A binder for this site on BolA, a cell division protein from Gammaproteobacteria, has to cover exposed nonpolar side chains while accommodating the amides, positive charges and open backbone groups among them. The surface combines helix, loop and strand, and any polar group it buries needs a partner to replace water.

Target sequence: MITAEDIQQRLESGIEGAQAMVRLDGNKCLVAVASAAFEGLRSVKKQQLVYACLNELIASGELHAVSMHTYTPSEWESQKKLGIPGF

The starting design is a helical minibinder of 67 residues: PPTIYDLIQALVDDLAAKEDRGELTVDEVFRRVERYFRRYPGLTPPERAALIMVVFNLVDELEEEED

In silico complex, binder last:
Amino acid sequence: MITAEDIQQRLESGIEGAQAMVRLDGNKCLVAVASAAFEGLRSVKKQQLVYACLNELIASGELHAVSMHTYTPSEWESQKKLGIPGF
Amino acid sequence: PPTIYDLIQALVDDLAAKEDRGELTVDEVFRRVERYFRRYPGLTPPERAALIMVVFNLVDELEEEED
């Protein structure tokens, strides 16, 4: 029904300049999102940007649980060398 | 009645204001979401889970930033 690619497109469309990695395991979801839009934001605000992209899927029950990691672009490049958690 | 989008937005704004004032604790995060459950008892299980998810992702994020 919903796919990881659909979730990725929602994130990359809804957050300016975002790159996203998505793992979907049934209705449970892990996302890792990188965007310059996250720079200077508090943790709660970064998460709000991600939720805004996914709210419909969560409200419908298509996604049961979403775990997220948010990165600035420089953090993303560094984290990719170490391995993105859960990927 | 407000949508789950409105509730997530309101919860996030409330918690961000507390974080800015240095008043945010894990217990307060859980208490705030419980208040929303009492305020809106008609939430579906997915909607309730969405508010709880805000809690868990915030705690995970704060733990990542802890130095």

Every structure and binding outcome here is a computational prediction, and none comes from an assay. The binder meets the target through helices 1 and 3. Each trial makes substitutions in the template, meaning the best binder so far.

## Trial 1: Q9->W

Per the model, Q9->W moves binding upward from the starting design. The glutamine on binder helix 1 has no lasting target partner, whereas tryptophan lies against target Q48 and A52. Its broad ring probably helps by covering more of the target helix. Binder Y5 also reaches target A59, and binder E61 gains a hydrogen bond to target S43. W9 enters the template.

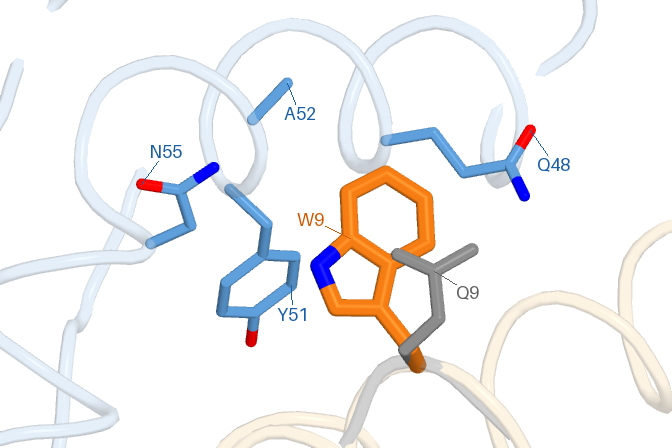
Q9->W near target Q48, Y51, A52 and N55, with the old binder laid onto the new pose, the old side chain gray, the new one orange and target residues blue. Throughout, dashed lines are the polar contacts of just the one model drawn; the text follows the consensus of the predictions, so the two can differ.

## Trial 2: I4->L + V12->L

The I4->L + V12->L variant is assessed here, and its predicted binding is far stronger than the template's. On helix 1, binder I4 only grazes target I58, while L4 rests against both I58 and H64. Binder L12 keeps the valine's contacts with target Q48 and Y51 and adds V44. Leucine's shape seems to cover this surface better, though the gain cannot be assigned to either position alone. Both substitutions carry forward.

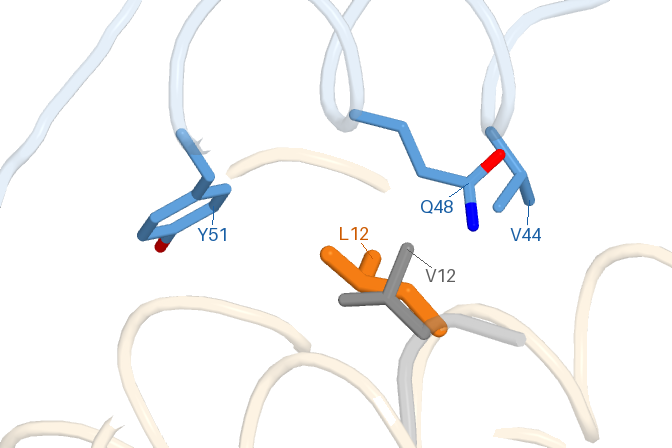
V12->L with target V44, Q48 and Y51.

## Trial 3: L15->R + V54->L

For predicted binding, L15->R + V54->L is very harmful. In the template, binder L15 on helix 1 covers target V44, and binder V54 on helix 3 meets target Y51. The variant has no reliable placement, so its contacts are unknown. A charge beside the target valine or crowding at the tyrosine could be responsible. The template stays.

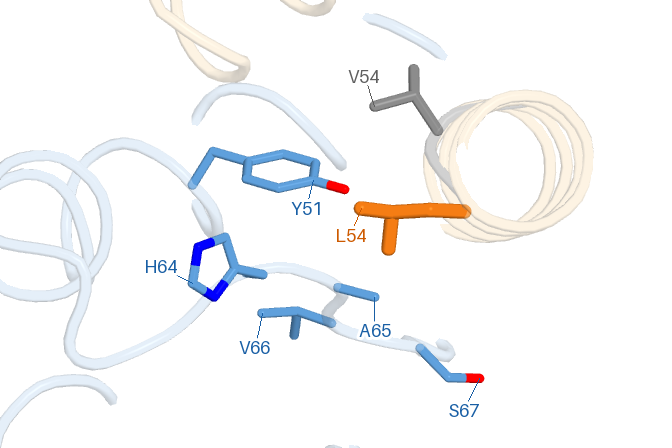
V54->L laid onto the earlier pose, with target Y51, H64, A65, V66 and S67.

## Trial 4: Y5->R + M53->Q

The binder carrying Y5->R + M53->Q is predicted to outperform the template. Binder Y5 touches target Y51, N55, I58 and A59, of which R5 keeps N55 and I58. Its neighbors gain, however: binder I8 reaches target I58, and binder W9 meets target Y51 and hydrogen-bonds to N55. Binder Q53 lies along target A65, V66 and S67, as the methionine does.

The improvement comes despite binder L12, P46 and N57 losing interactions with target V44, H64 and Q47, respectively. Better seating of W9 is one possible reason, but neither substitution is isolated. Both are kept.

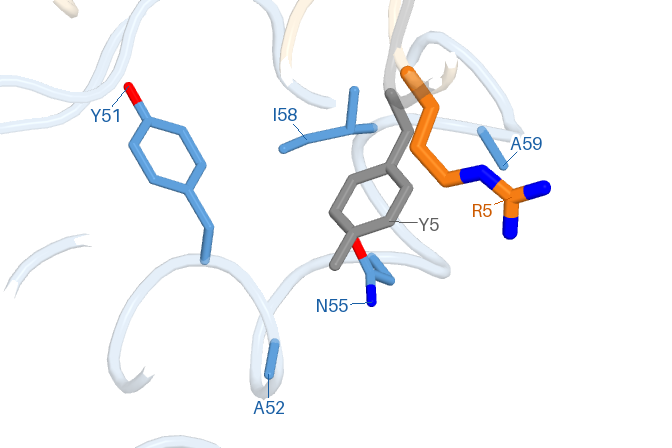
Y5->R with target Y51, A52, N55, I58 and A59.

## Trial 5: I8->M + L15->I + E61->N

In modelled binding, the I8->M + L15->I + E61->N variant is severely impaired. Binder M8 retains target Y51 and I58, but binder I15 nearly loses target V44, which binder L12 picks up. On helix 3, N61 still touches target S43 but lacks the glutamate's hydrogen bond to it and its salt bridge with target K46. Losing that charge pair plausibly matters, alongside looser packing at position 15. None is kept.

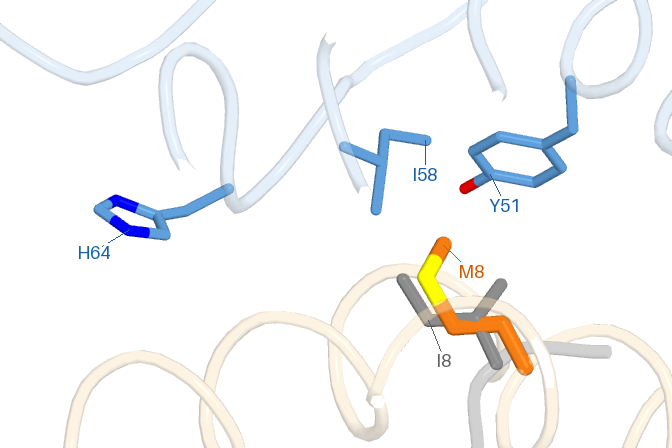
I8->M with target Y51, I58 and H64.

## Trial 6: E64->R

Per the model, E64->R moves binding neither up nor down to any clear degree. Neither side chain at this helix 3 position holds a target contact, which may be why charge reversal is tolerated. Elsewhere, binder P46 meets target H64, and binder N57 trades packing against target Q47 for a backbone hydrogen bond. The template keeps E64.

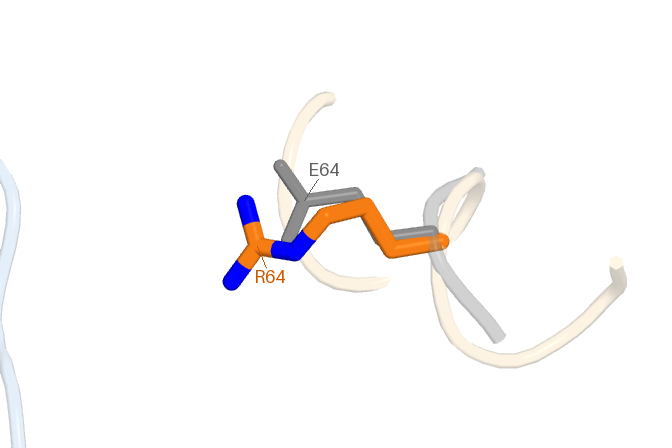
E64->R, with no target residue near enough to draw.

## Trial 7: R5->D + L58->I

Assessed against the template, the R5->D + L58->I variant has weaker predicted binding. Binder D5 hydrogen-bonds to target Y51 and touches A59, but gives up N55 and I58. Binder I58 keeps target V44 while losing the leucine's contacts with S43 and Q47. The hydrogen bond from binder W9 to target N55 also disappears, as does the packing of binder V54 against target Y51. The new interactions apparently do not repay these losses, and both substitutions are dropped.

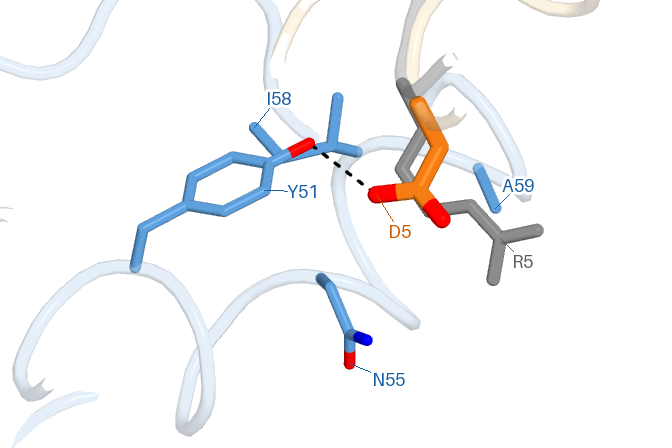
R5->D with target Y51, N55, I58 and A59.

## Trial 8: R5->Y + A50->S

For computed binding, R5->Y + A50->S is harmful. Binder Y5 regains target Y51 and A59. On helix 3, S50 stays against target H64 and adds hydrogen bonds to the backbone of H64 and A65. Yet binder I8 loses target I58, and binder W9 loses target Y51 and its hydrogen bond to N55. This reverses gains from trial 4, suggesting that tyrosine makes its contacts at its neighbors' expense, although serine may carry its own cost. The template stands.

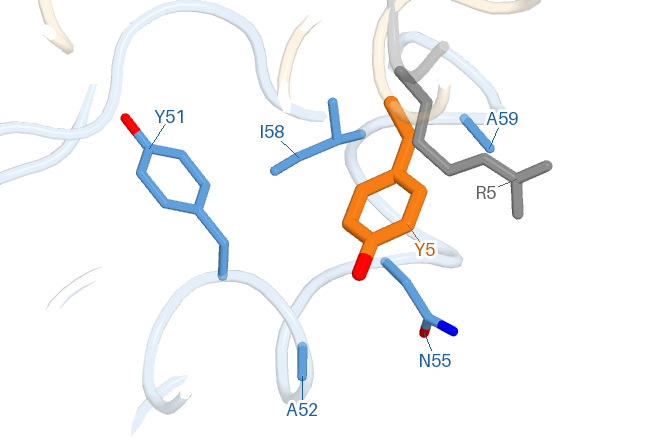
R5->Y with target Y51, A52, N55, I58 and A59.

## Trial 9: P46->I

The binder carrying P46->I roughly matches the template in predicted binding. Early in helix 3, isoleucine rests against target H64, which proline only brushes. Binder A50 gains target A65, but binder L4 loses target I58 and binder R5 loses target N55. These shifts may offset one another, and the substitution is not adopted here.

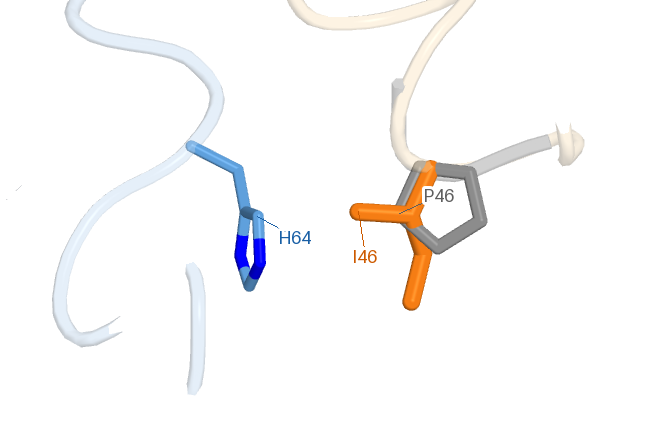
P46->I with target H64.

## Trial 10: A16->G + E47->L + L58->F

Binding-wise, the A16->G + E47->L + L58->F variant is predicted to be impaired. Without the alanine methyl, binder G16 scarcely reaches target V44, and glycine also tends to destabilize helices. Binder F58 retains target S43 but loses V44 and Q47. New contacts from binder L47 to target H64 and from binder L12 to target V44 seem insufficient to compensate. All three substitutions are discarded.

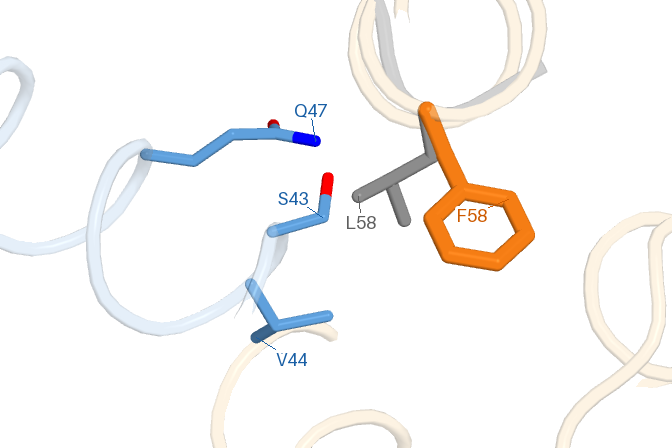
L58->F with target S43, V44 and Q47.

## Trial 11: R5->L

Per the model, binding after R5->L moves upward relative to the template. Binder L5 touches the same target residues as arginine, N55 and I58, while binder P46 gains target H64. The contacts alone explain little. A compact nonpolar side chain probably suits target I58 better than a long charged one, while leaving binder W9 room for its hydrogen bond. L5 joins the template.

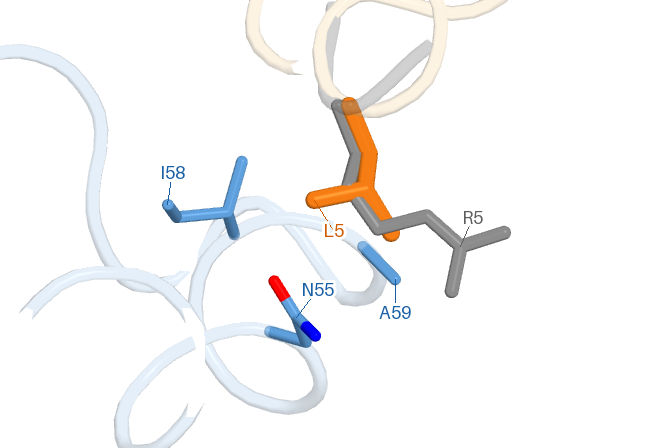
R5->L with target N55, I58 and A59.

## Trial 12: P46->I + E64->R

The variant assessed is P46->I + E64->R, and its computed binding is on par with the template's. Binder P46 already contacts target H64, so isoleucine adds no new partner. Binder R64 only skims target T70, and binder N57 loses its packing against target Q47. The interface changes little, and the template is retained.

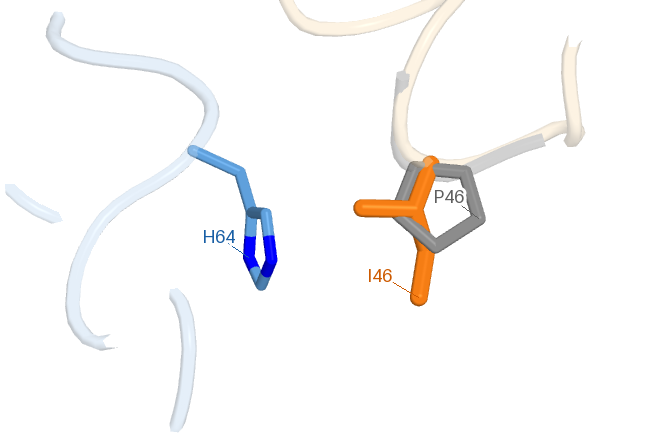
P46->I beside target H64.

## Trial 13: L15->N + V54->H

For binding to the target, L15->N + V54->H is predicted to be very harmful. Binder L15 normally covers target V44, while binder V54 sits against target Y51 and makes a backbone hydrogen bond with Q47. No dependable pose emerges for the variant. Polar replacements may be costly to bury here, but as in trial 3, the two positions change together and their effects cannot be separated. Neither is kept.

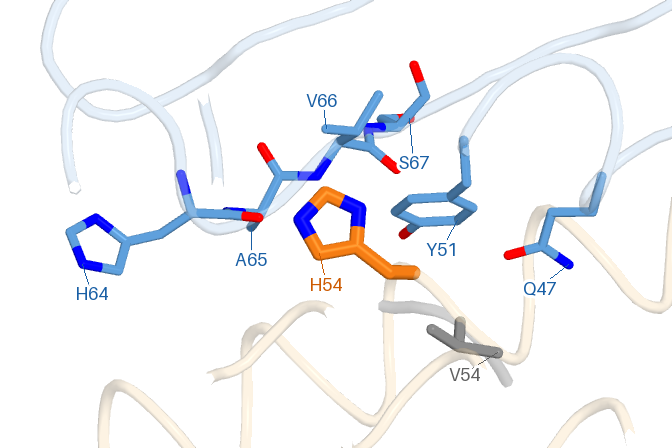
V54->H laid onto the earlier pose, with target Q47, Y51 and H64 through S67.

## Trial 14: V29->A + P46->I + I52->T

The binder carrying V29->A + P46->I + I52->T outperforms the template in modelled binding. Binder positions 29 on helix 2 and 52 on helix 3 have no persistent target contact before or after, and I46 meets target H64 as proline does. The contacts do not explain the gain. Since P46->I makes little difference in earlier trials, an effect of the other substitutions on the binder's own fold is possible. All three carry forward.

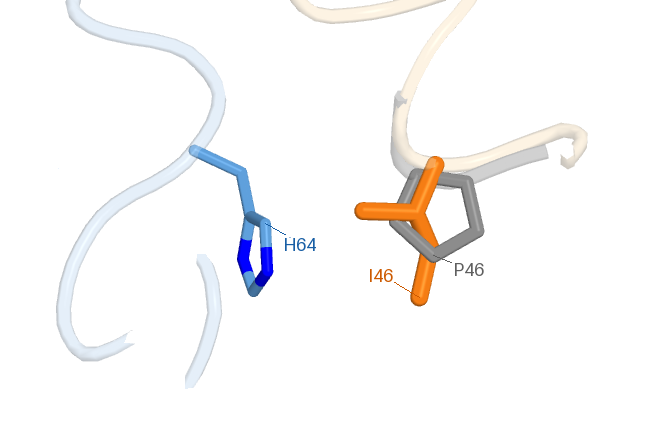
P46->I next to target H64.

## Trial 15: L4->Q + E19->R

In predicted binding, the L4->Q + E19->R variant is greatly impaired. In the template, binder L4 covers target I58 and H64. Binder E19, further along helix 1, lies against target R42, S43 and V44 and hydrogen-bonds to the backbone of the latter two. The variant cannot be placed with confidence. Repulsion from target R42 and the loss of nonpolar packing at binder position 4 are both plausible causes. The template is unchanged.

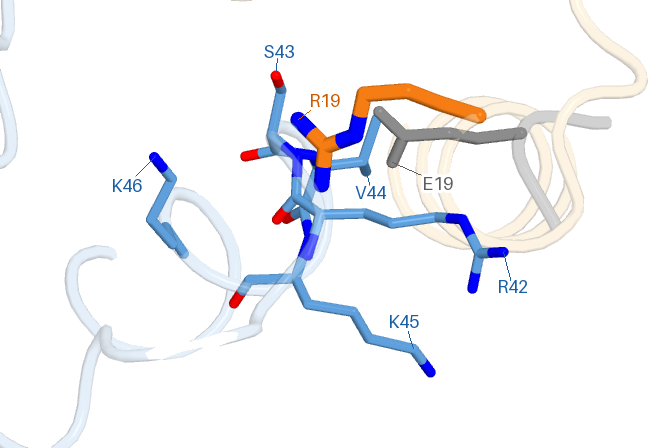
E19->R laid onto the earlier pose, with target R42, S43, V44, K45 and K46.

## Trial 16: E19->Y + D20->W + E65->S

Per the model, E19->Y + D20->W + E65->S moves binding sharply downward. Binder Y19 touches only target R42 and lacks the glutamate's backbone hydrogen bonds. Binder W20 finds no stable partner, forfeiting the aspartate's salt bridge with target R42. Binder S65 gives up a marginal contact with target S43, and binder L15 slips off target V44. Removing acids from beside a basic patch is the likely cost. None is retained.

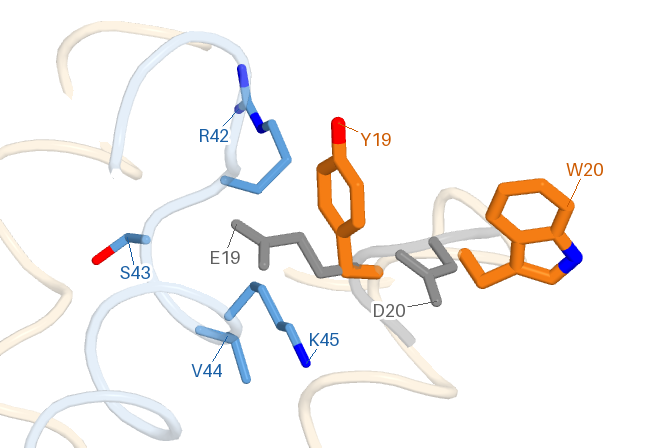
E19->Y + D20->W with target R42, S43, V44 and K45.

## Trial 17: E64->R

Assessed on the current template, E64->R leaves predicted binding at about the same level. Neither glutamate nor arginine engages the target steadily, as in trial 6. The value of a binder acid therefore seems to depend more on its local partners than on net charge. E64 stays.

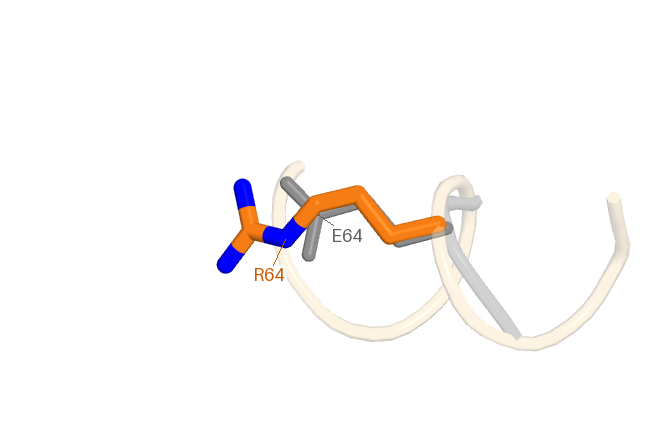
E64->R, with no target residue within drawing distance.

## Trial 18: E19->K

For computed binding, E19->K is very harmful. Binder K19 still touches target R42 but loses both the packing and the backbone hydrogen bonds at S43 and V44. This single substitution isolates the importance of position 19. A carboxylate can accept hydrogen bonds from exposed backbone NH groups at the start of the target helix, whereas lysine cannot and brings positive charge to a basic patch. That reading also fits the arginine and tyrosine variants. E19 stays.

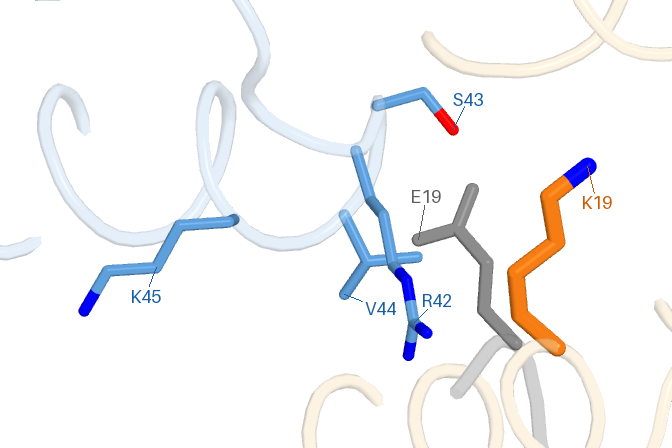
E19->K with target R42, S43, V44 and K45.

## Trial 19: D6->E + E64->R

Binding-wise, the D6->E + E64->R variant is predicted to be essentially unchanged. Binder positions 6 on helix 1 and 64 on helix 3 lack lasting target contacts in either form, so the longer acid and the reversed charge presumably face solvent. Neither is adopted.

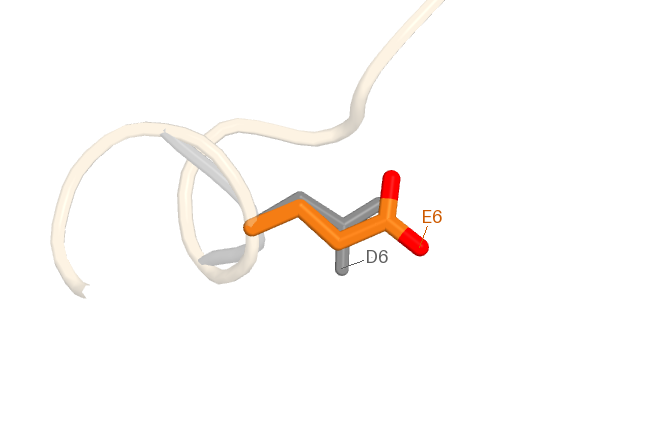
D6->E, with no target residue close enough to draw.

## The resulting design

The best design is the template from trial 14, whose predicted binding is far stronger than the start's and whose interface is modelled with confidence. It carries I4->L + Y5->L + Q9->W + V12->L + V29->A + P46->I + I52->T + M53->Q.

Final sequence: PPTLLDLIWALLDDLAAKEDRGELTVDEAFRRVERYFRRYPGLTPIERAALTQVVFNLVDELEEEED

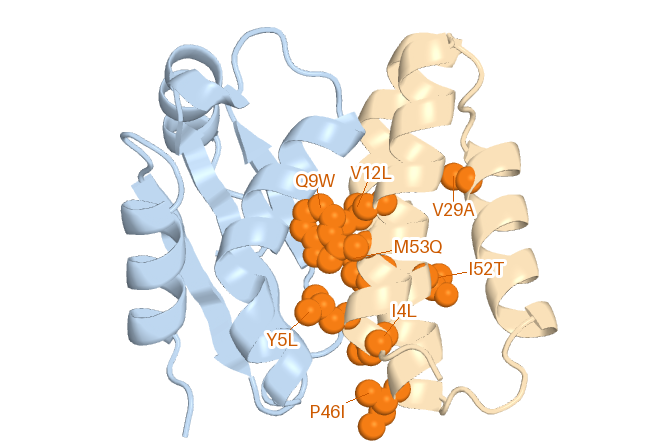
The whole final complex, with the target pale blue, the binder pale orange and side chains that differ from the start as orange spheres.

## What this target asks of a binder

The predictions favor a nonpolar face on binder helix 1, with L4, L5, I8, W9 and L12 covering the target helix from Q47 to A59. Tryptophan at binder position 9 supplies both a broad surface and a hydrogen bond to target N55. At binder position 5, leucine is preferred to arginine, and variants with tyrosine or aspartate lack that hydrogen bond.

They also favor keeping the aliphatic binder residues L15, A16 and L58 around target V44, and binder V54 against target Y51. Every variant that alters their size, branching or polarity fares worse, though always with several substitutions at once.

Among polar positions, the clearest preference is glutamate at binder position 19, facing the backbone of target S43 and V44. Salt bridges from binder D20 to target R42 and from binder E61 to target K46 also appear worth preserving. The amide of binder N57 hydrogen-bonds to the backbone of target V66 and M68, though no trial tests it. Binder positions 6, 46 and 64 tolerate the substitutions tried.

The predictions argue against positive charge at binder position 19, against removing the acids that face the target's basic patch, and against adding a contact at the expense of neighboring ones.